The starting design is a nanobody modelled against Endonuclease V, with both chains numbered sequentially rather than by an antibody scheme.

Target: MDYNKLTLPEATEIQEDLRHKLRFDRPDAQVIYTIGGADISYNKGSEILYAAIVILNYPDMTLRSYALATGHSSFPYIPGYLAFREVPALLNAWSLLPVRPDVLVLDGQGILHPRQMGIASHFGVLTGQATIGCAKNSLYGRHADLARFKGSSTPIVDGVKHIGHLLRTKEAVKPVFISPGYGLSVNKSLEVIRQSTGRYRIPEPTRLAHNIVNDFRTGKLNPGYHEVEQPLSLF

Starting nanobody: DVQLQASGGGSVQAGGSLRLSCVASQNISSFFYIGWYRQVPGSQRERVALILYNVITYAGSVEGRFTISRDNAKNSIYLQMNNLKPEDSAVYYCRANGEGDYWGQGTQVTVSS

Predicted structure:
Amino acid sequence: MDYNKLTLPEATEIQEDLRHKLRFDRPDAQVIYTIGGADISYNKGSEILYAAIVILNYPDMTLRSYALATGHSSFPYIPGYLAFREVPALLNAWSLLPVRPDVLVLDGQGILHPRQMGIASHFGVLTGQATIGCAKNSLYGRHADLARFKGSSTPIVDGVKHIGHLLRTKEAVKPVFISPGYGLSVNKSLEVIRQSTGRYRIPEPTRLAHNIVNDFRTGKLNPGYHEVEQPLSLF
Amino acid sequence: DVQLQASGGGSVQAGGSLRLSCVASQNISSFFYIGWYRQVPGSQRERVALILYNVITYAGSVEGRFTISRDNAKNSIYLQMNNLKPEDSAVYYCRANGEGDYWGQGTQVTVSS
């Protein structure tokens, strides 16, 4: 399952079709108990993609389980079209989950995209999964300068539309770019990422996904769905 | 290689219906991107209907009138075309994109006033 033979005009047409199916109607007051993180790894020069989805308790960020699957892509790595390369492999891992997380964080954009169809939005439309994009680099929108203190944030806008936030997750380190993909509001997406940030630049869901998918790529972990032994309850 | 065989075209008066079929020579159940396109002579092929994973999309000009579906057990893709208009006249092509990009040979639809 892949997009390997699509041209860029065809990919753009798909993005325009899918953007009309975006929804952001998950109530902000709805409680979140679990959060997922998604990431892809690959060996240079190979068309094999390694995909991981990790599931964490929210807001504790303790790992519950993870799903590992491979995929294939020859679609080029082009900014604004990451979904066509990576979403098929992520869907393979996602299909292994017995229970969906309440929210899934992807390494890439949500609606911070010219057509509102970053990888998190693309994945969310295809699956109905509530998603947040947490990207390392800018793609779209305008923002003011951001203070260097941990916790500082500023809106990202497209004209008068509020489409995301810039967030300083670690003092004096390049901030992250936060936007909803599907289901969540712009403000709720920021709140969830704030609660998911530890001591690193990258929030825990995608940081753990990154570590686990690299262990999978290097042969330290097997494909499939894996539950992590939970600590004994203390009274 | 996957071979796609399109059929079901023909002539019909405006307001009529046709059902197009496209049979694959191999299993296409894992194909991520499956659809119908049409082409009027002298124009480029245009998307009519698409199944992308679990999402179905239509060109604005056919939405509400055409229905795409698939039957994985029969390796088949269908296009139900209702309330046909003269502007729907074209050669209709099925497409399946997955491990490769495969096109049917086309089937002519002609809608008269």
């Amino acid at each position: 399952m892949d997009y390997n033979k699509l041209t860029l005009p065809e990919a753009t047409e798909i993005q325009e079709d899918l953007r009309h199916k975006l929804r952001f109607d998950r109530p902000d007051a709805q409680v979140i108990y679990t959060i997922g993180g998604a990431d892809i790894s690959y060996n240079k020069g190979s068309e094999i993609l390694y995909a991981a989805i990790v599931i964490l308790n929210y807001p504790d960020m303790t790992l519950r389980s993870y799903a590992l699957a491979t995929g294939h892509s020859s679609f080029p790595y082009i900014p604004g079209y990451l979904a066509f390369r990576e979403v098929p492999a992520l869907l393979n891992a996602w299909s292994l989950l017995p229970v969906r997380p309440d929210v899934l964080v992807l390494d890439g954009q949500g609606i911070l995209h010219p057509r509102q169809m970053g990888i998190a939005s693309h994945f969310g439309v295809l699956t109905g999964q509530a998603t947040i994009g947490c990207a390392k680099n800018s793609l779209y929108g305008r923002h003011a300068d951001l203070a260097r203190f941990k916790g500082s944030s500023t809106p990202i806008v497209d004209g008068v539309k509020h489409i995301g936030h810039l967030l300083r997750t670690k003092e004096a380190v390049k901030p992250v770019f936060i936007s909803p993909g599907y289901g969540l509001s712009v403000n709720k997406s920021l709140e969830v990422i704030r609660q998911s940030t530890g001591r690193y630049r990258i929030p825990e869901p995608t940081r753990l996904a990154h570590n686990i998918v690299n262990d999978f790529r290097t042969g330290k972990l097997n494909p499939g769905y894996h539950e992590v032994e939970q600590p004994l309850s203390l009274f | 290689d996957v071979q796609l065989q399109a059929s079901g075209g023909g002539s019909v008066q405006a307001g009529g219906s046709l059902r197009l079929s496209c049979v694959a020579s191999q299993n296409i159940s894992s194909f991520f991107y499956i659809g119908w396109y049409r082409q009027v002579p002298g124009s480029q092929r245009e998307r009519v209907a698409l199944i992308l994973y679990n999402v179905i999309t239509y060109a604005g000009s056919v939405e509400g009138r055409f229905t795409i579906s698939r039957d994985n057990a029969k390796n088949s893709i269908y296009l139900q075309m209702n309330n046909l208009k003269p502007e729907d006249s074209a050669v209709y092509y099925c497409r399946a994109n997955g491990e490769g990009d495969y096109w049917g040979q086309g089937t002519q639809v002609t809608v008269s006033s």

The binder's Phe32 and Tyr33 in CDR1, with Leu52, Tyr53 and Val55 in CDR2, cover a largely hydrophobic target surface formed by Met1, Tyr3, Leu6, Ile14, Leu18, Leu91 and Leu126. Its framework Arg47 forms salt bridges with target Glu13 and Asp17, and its CDR3 Arg95 pairs with Glu10. Every structure and binding effect here is computed, not measured. Each mutant is compared with the template, the best design so far.

Problem: Do arginine in place of Ser30, threonine in place of Tyr53 and serine in place of Asn54 cost us any binding?

Solution: Yes, predicted binding drops sharply, and no reliable pose emerges. Ser30 and Asn54 only graze the target, whereas Tyr53 rests on its Met1, Leu91 and Leu126. Threonine may be too short to cover that patch.

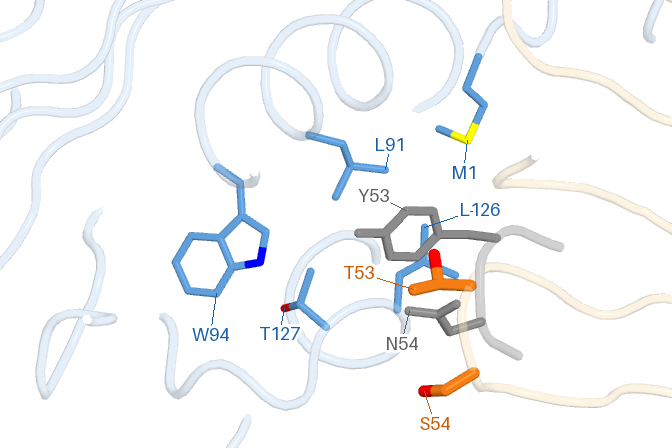
Threonine for Tyr53 and serine for Asn54 near Met1, Leu91 and Leu126, with old side chains gray, new ones orange and target residues blue. Each close-up shows one of several predicted models, with close polar atoms joined by dashes; the text goes by what most predictions agree on, which may be fewer bonds.

Problem: True or false: isoleucine in place of Phe32, tryptophan in place of Asn54 and tyrosine in place of Asn97 would outperform the template.

Solution: False, the mutant is predicted to fall far short, and its placement is uncertain. It gives up the ring lying against target Met1, Tyr3, Leu91 and Leu126, while the two new aromatics may crowd the interface's edge.

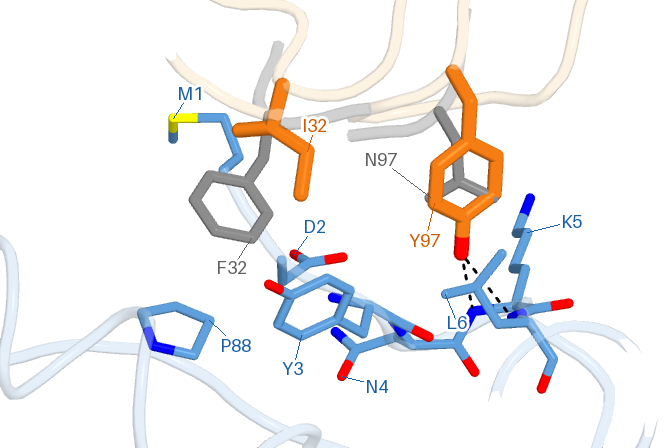
Isoleucine for Phe32 and tyrosine for Asn97 beside target residues Met1 to Leu6.

Problem: Do isoleucine in place of Leu52, alanine in place of Arg95 and isoleucine in place of Asn97 affect binding at all?

Solution: Yes, they greatly weaken predicted binding, leaving no dependable pose. Alanine cannot keep the salt bridge to target Glu10, and isoleucine, branching nearer the backbone, may fit Leu52's place against target Tyr3, Leu18 and Leu126 poorly.

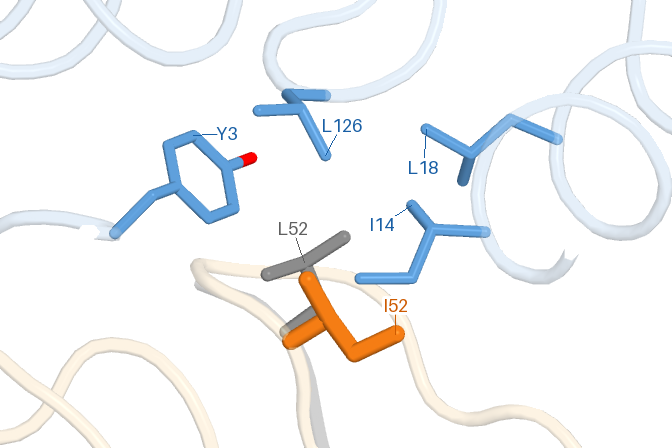
Isoleucine for Leu52, overlaid on the template's pose, near target Tyr3, Leu18 and Leu126.

Problem: Should proline in place of Phe32, phenylalanine in place of Tyr53 and serine in place of Asp101 bind worse than the template?

Solution: Yes, far worse by prediction, with no convincing pose. Phe32 and Tyr53 both cover target Met1, Leu91 and Leu126, and Asp101 touches Lys5. Proline removes a large side chain and constrains CDR1, making it a plausible cause.

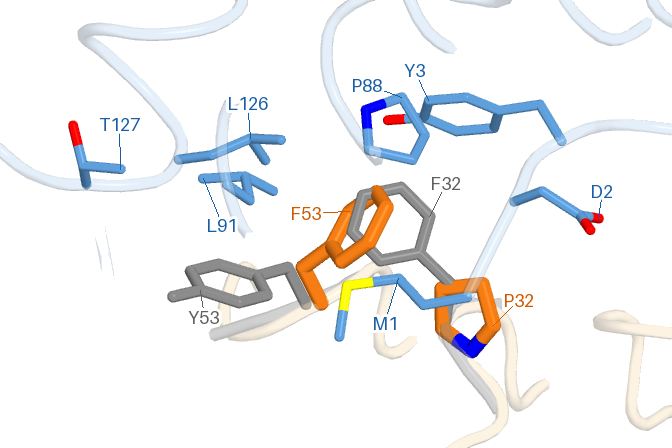
Proline for Phe32 and phenylalanine for Tyr53, overlaid on the template's pose, near target Met1, Leu91 and Leu126.

Problem: Is binding lost with tyrosine in place of Phe32, phenylalanine in place of Leu52 and serine in place of Gly98?

Solution: Yes, the computed loss is large and the pose unresolved. Gly98 merely brushes target Asp2, but Phe32 and Leu52 both meet Tyr3 and Leu126, where an added hydroxyl and a bulkier ring may not fit.

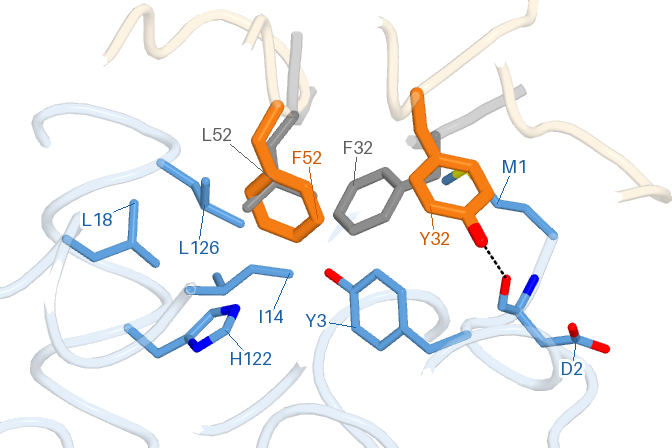
Tyrosine for Phe32 and phenylalanine for Leu52 near target Tyr3, Leu18 and Leu126.

Problem: True or false: valine in place of Tyr33, glutamate in place of Val55 and tyrosine in place of Asp101 would beat the template.

Solution: False, the mutant is expected to do much worse, and it cannot be placed reliably. Valine shortens the side chain covering target Leu6 and Ile14. Glutamate brings a probably unwelcome charge toward target Leu18, Val125 and Leu126, despite Lys21 nearby.

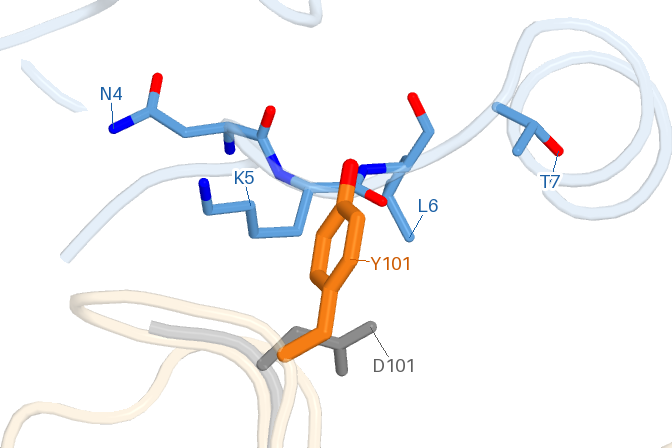
Tyrosine for Asp101, overlaid on the template's pose, near target Asn4, Lys5 and Leu6.

Problem: Do proline in place of Ile56 and leucine in place of Thr57 do anything to binding?

Solution: Yes, they greatly strengthen predicted binding, and this mutant becomes the template. Thr57 touches and hydrogen-bonds to target Asp17; leucine gives up that bond but lies across Asp17, Leu18 and Lys21. Pro56 keeps the backbone hydrogen bond to target Lys21 and may stiffen CDR2. Together, these effects seem to outweigh Val55 losing touch with target Val125.

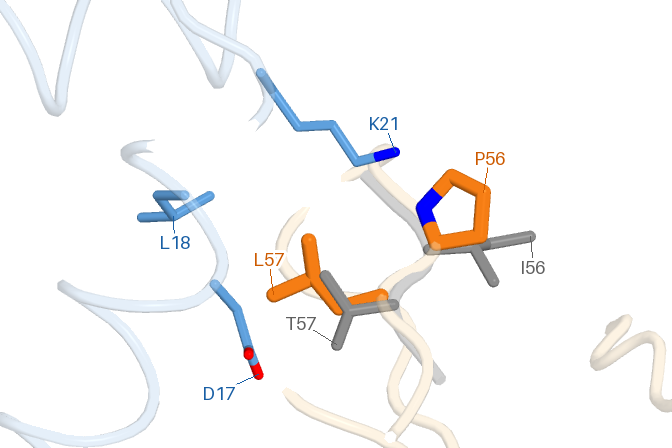
Proline for Ile56 and leucine for Thr57 beside target Asp17, Leu18 and Lys21.

Problem: Should isoleucine in place of Ser30, leucine in place of Phe32 and phenylalanine in place of Glu99 bind worse than the template?

Solution: No, the mutant is predicted to bind better, and all three mutations join the template. Leu32 loses target Leu126 but keeps Met1, Tyr3, Pro88 and Leu91, and both it and Ile30 form backbone-to-backbone hydrogen bonds with target Asp2. Glu99 has no stable contact, whereas Phe99 bonds to Asp2 through its backbone and rests on target His72. Asp101 leaves target Lys5, while the binder's Asn97 now hydrogen-bonds to the backbone of Lys5 and Leu6. The gain probably comes from securing the target's N-terminal loop.

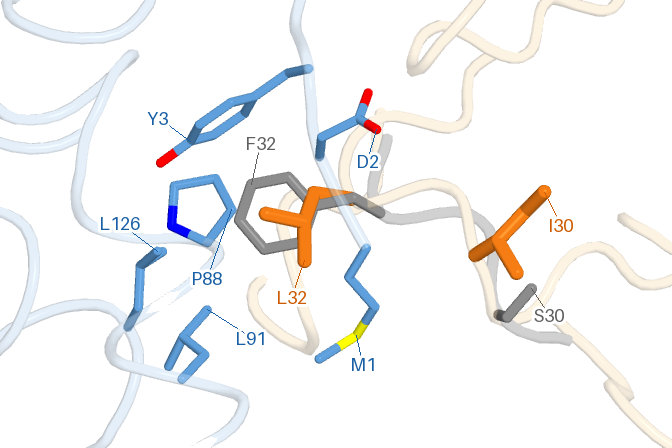
Isoleucine for Ser30 and leucine for Phe32 near target Met1, Asp2, Tyr3 and Leu91.

Problem: Do tyrosine in place of Leu32, valine in place of Tyr33 and arginine in place of Tyr53 cost us anything?

Solution: Yes, a great deal of predicted binding. Tyr32 touches only target Asn4 and Pro88, and CDR1's backbone bonds to Asp2 vanish. Val33 misses target Ile14, and Arg53 retains only Leu91. The binder's Leu50 picks up Ile14, apparently too little to offset the lost hydrophobic cover.

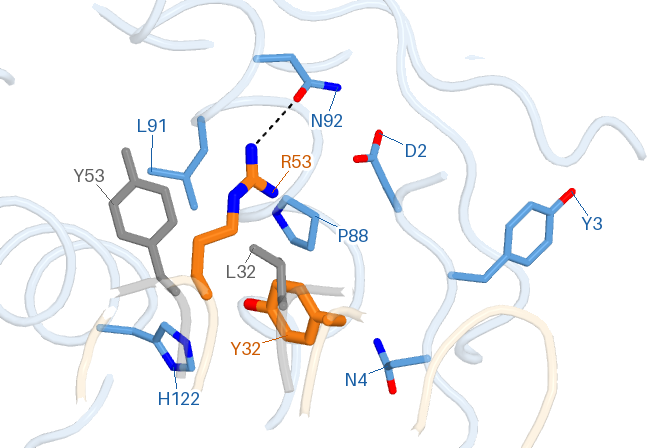
Tyrosine for Leu32 and arginine for Tyr53 near target Asp2, Asn4, Pro88 and Leu91.

Problem: True or false: restoring serine in place of Ile30 and threonine in place of Leu57 would outperform the template.

Solution: False, predicted binding is far weaker. Ser30 keeps the backbone bond to target Asp2, so that bond does not require isoleucine. Thr57 touches target Asp17 but misses Leu18 and Lys21, which suggests that leucine's reach matters. However, Asn97 and Phe99 also lose their bonds to target Leu6 and Asp2, and neither reversal is tested alone.

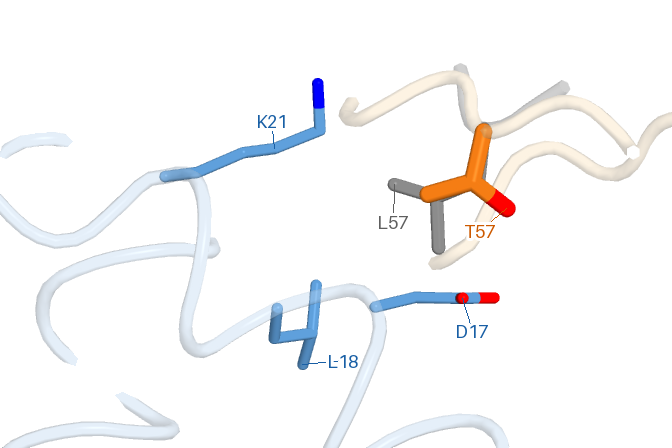
Threonine for Leu57 beside target Asp17, Leu18 and Lys21.

Problem: Do serine in place of Asn97 and serine in place of Gly100 change binding at all?

Solution: Yes, they weaken it in the model. Position 100 stays marginal, but Ser97 loses the amide's hydrogen bonds to the backbone of target Lys5 and Leu6, probably because it is shorter. CDR1's bonds to target Asp2 also go, and a new bond from the binder's Tyr37 to Glu10 seems not to compensate.

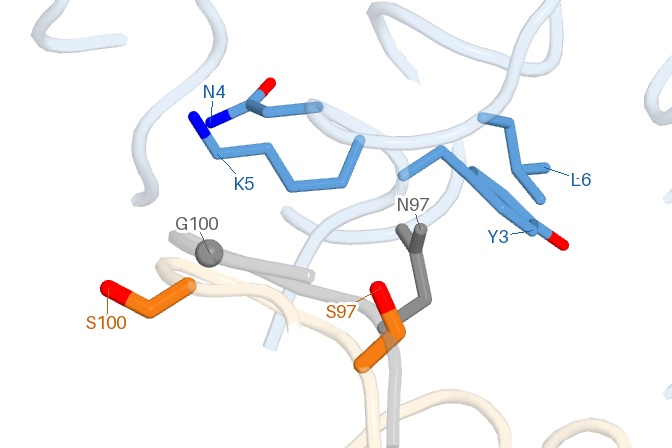
Serine for Asn97 and for Gly100 near target Asn4, Lys5 and Leu6.

Problem: Should isoleucine in place of Leu52 and alanine in place of Val55 bind worse than the template?

Solution: Yes, much worse by prediction. Ile52 keeps target Tyr3, Ile14 and Leu126 but loses Leu18, and Ala55 only skims Lys21 and Leu126, which valine covers. CDR1 also releases target Asp2. Despite new contacts elsewhere, the hydrophobic patch appears underfilled.

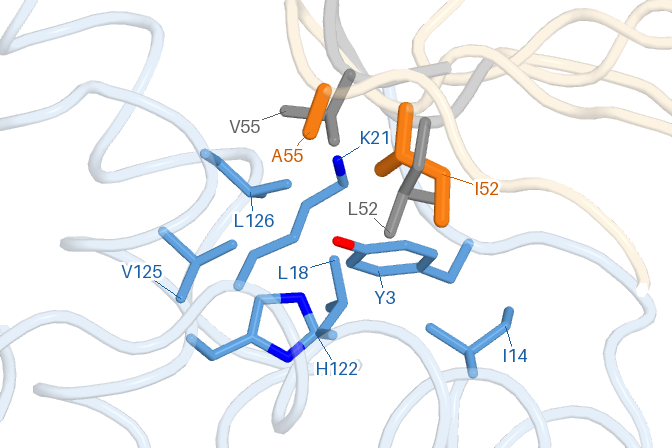
Isoleucine for Leu52 and alanine for Val55 near target Leu18, Lys21 and Leu126.

Problem: Do histidine in place of Phe31 and phenylalanine in place of Tyr53 cost us binding?

Solution: Yes, the predicted loss is large, and the local contacts hardly explain it. Phe31 only brushes target Asp2, His31 has no lasting contact, and Phe53 keeps tyrosine's partners. Yet CDR1 loses its bonds to Asp2 and Leu32 leaves target Leu91, so Phe31 or the Tyr53 hydroxyl may support that loop indirectly.

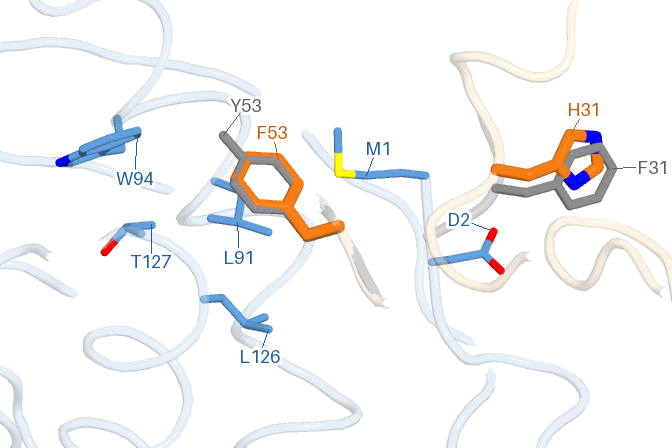
Histidine for Phe31 and phenylalanine for Tyr53 near target Met1, Asp2, Leu91 and Leu126.

Problem: True or false: aspartate in place of Ser29, phenylalanine in place of Leu52 and proline in place of Leu57 would beat the template.

Solution: False, the mutant is predicted to bind far worse, in a different pose. Phe52 abandons target Tyr3, Ile14, Leu18 and Leu126 for Leu91, while Asp29 and Pro57 make no steady contact. A ring may not fit leucine's site, and proline lacks the reach toward target Leu18 and Lys21.

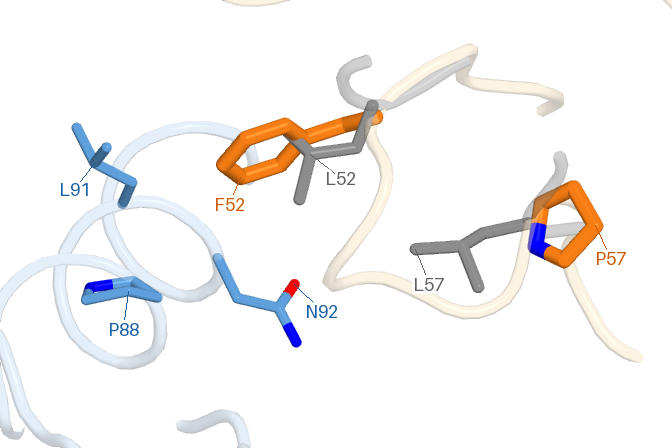
Phenylalanine for Leu52 and proline for Leu57, with the template overlaid on the new pose, near target Pro88, Leu91 and Asn92.

Problem: Do phenylalanine in place of Leu32 and phenylalanine in place of Tyr33 do anything to binding?

Solution: Yes, they weaken predicted binding. Phe32 keeps target Tyr3, Pro88 and Leu91 but loses Met1 and Asp2, while Phe33 trades Ile14 for Tyr3. Ile30 and Asn97 lose their bonds to target Asp2 and Lys5, suggesting that leucine leaves better room for the N-terminal loop, though the missing hydroxyl may also matter.

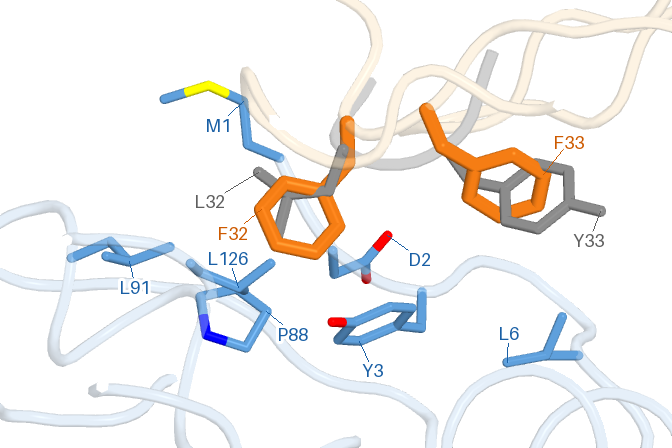
Phenylalanine for Leu32 and for Tyr33 near target Met1, Asp2, Tyr3 and Leu6.

The best design carries Ile30, Leu32, Pro56, Leu57 and Phe99. It has a confidently modelled interface and is predicted to bind far better than the starting nanobody.

Final nanobody: DVQLQASGGGSVQAGGSLRLSCVASQNISIFLYIGWYRQVPGSQRERVALILYNVPLYAGSVEGRFTISRDNAKNSIYLQMNNLKPEDSAVYYCRANGFGDYWGQGTQVTVSS

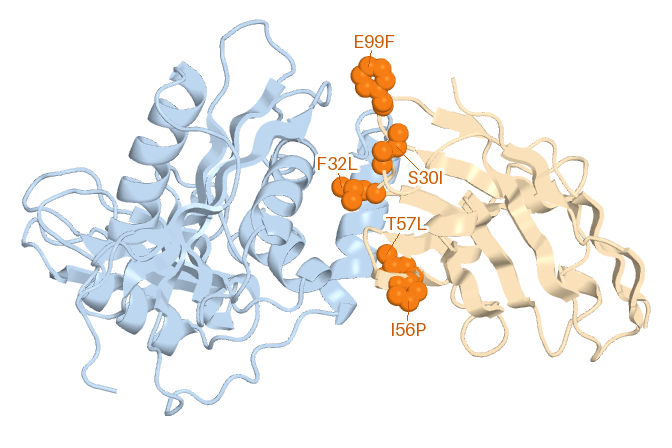
The final complex, with the target pale blue, the binder pale orange and side chains that differ from the start as orange spheres.

The predictions favor a binder that holds the target's N-terminal loop with hydrogen bonds: from the backbones of Ile30, Leu32 and Phe99 to target Asp2, and from Gly98 and the amide of Asn97 to the target backbone between Asn4 and Leu6. Beside that loop, they favor closely fitted hydrophobic side chains, with leucine at binder positions 32, 52 and 57, valine at 55, and tyrosine at 33 and 53. Arg47 and Arg95 supply positive charge for target Glu13, Asp17 and Glu10.

Because mutations always come in groups, individual preferences remain inferences. With that caution, the predictions argue against rings at binder positions 32 and 52, isoleucine at 52, smaller or charged residues at 53 and 55, shorter ones at 33, 57 and 97, and seemingly mild swaps that loosen the hold on target Asp2.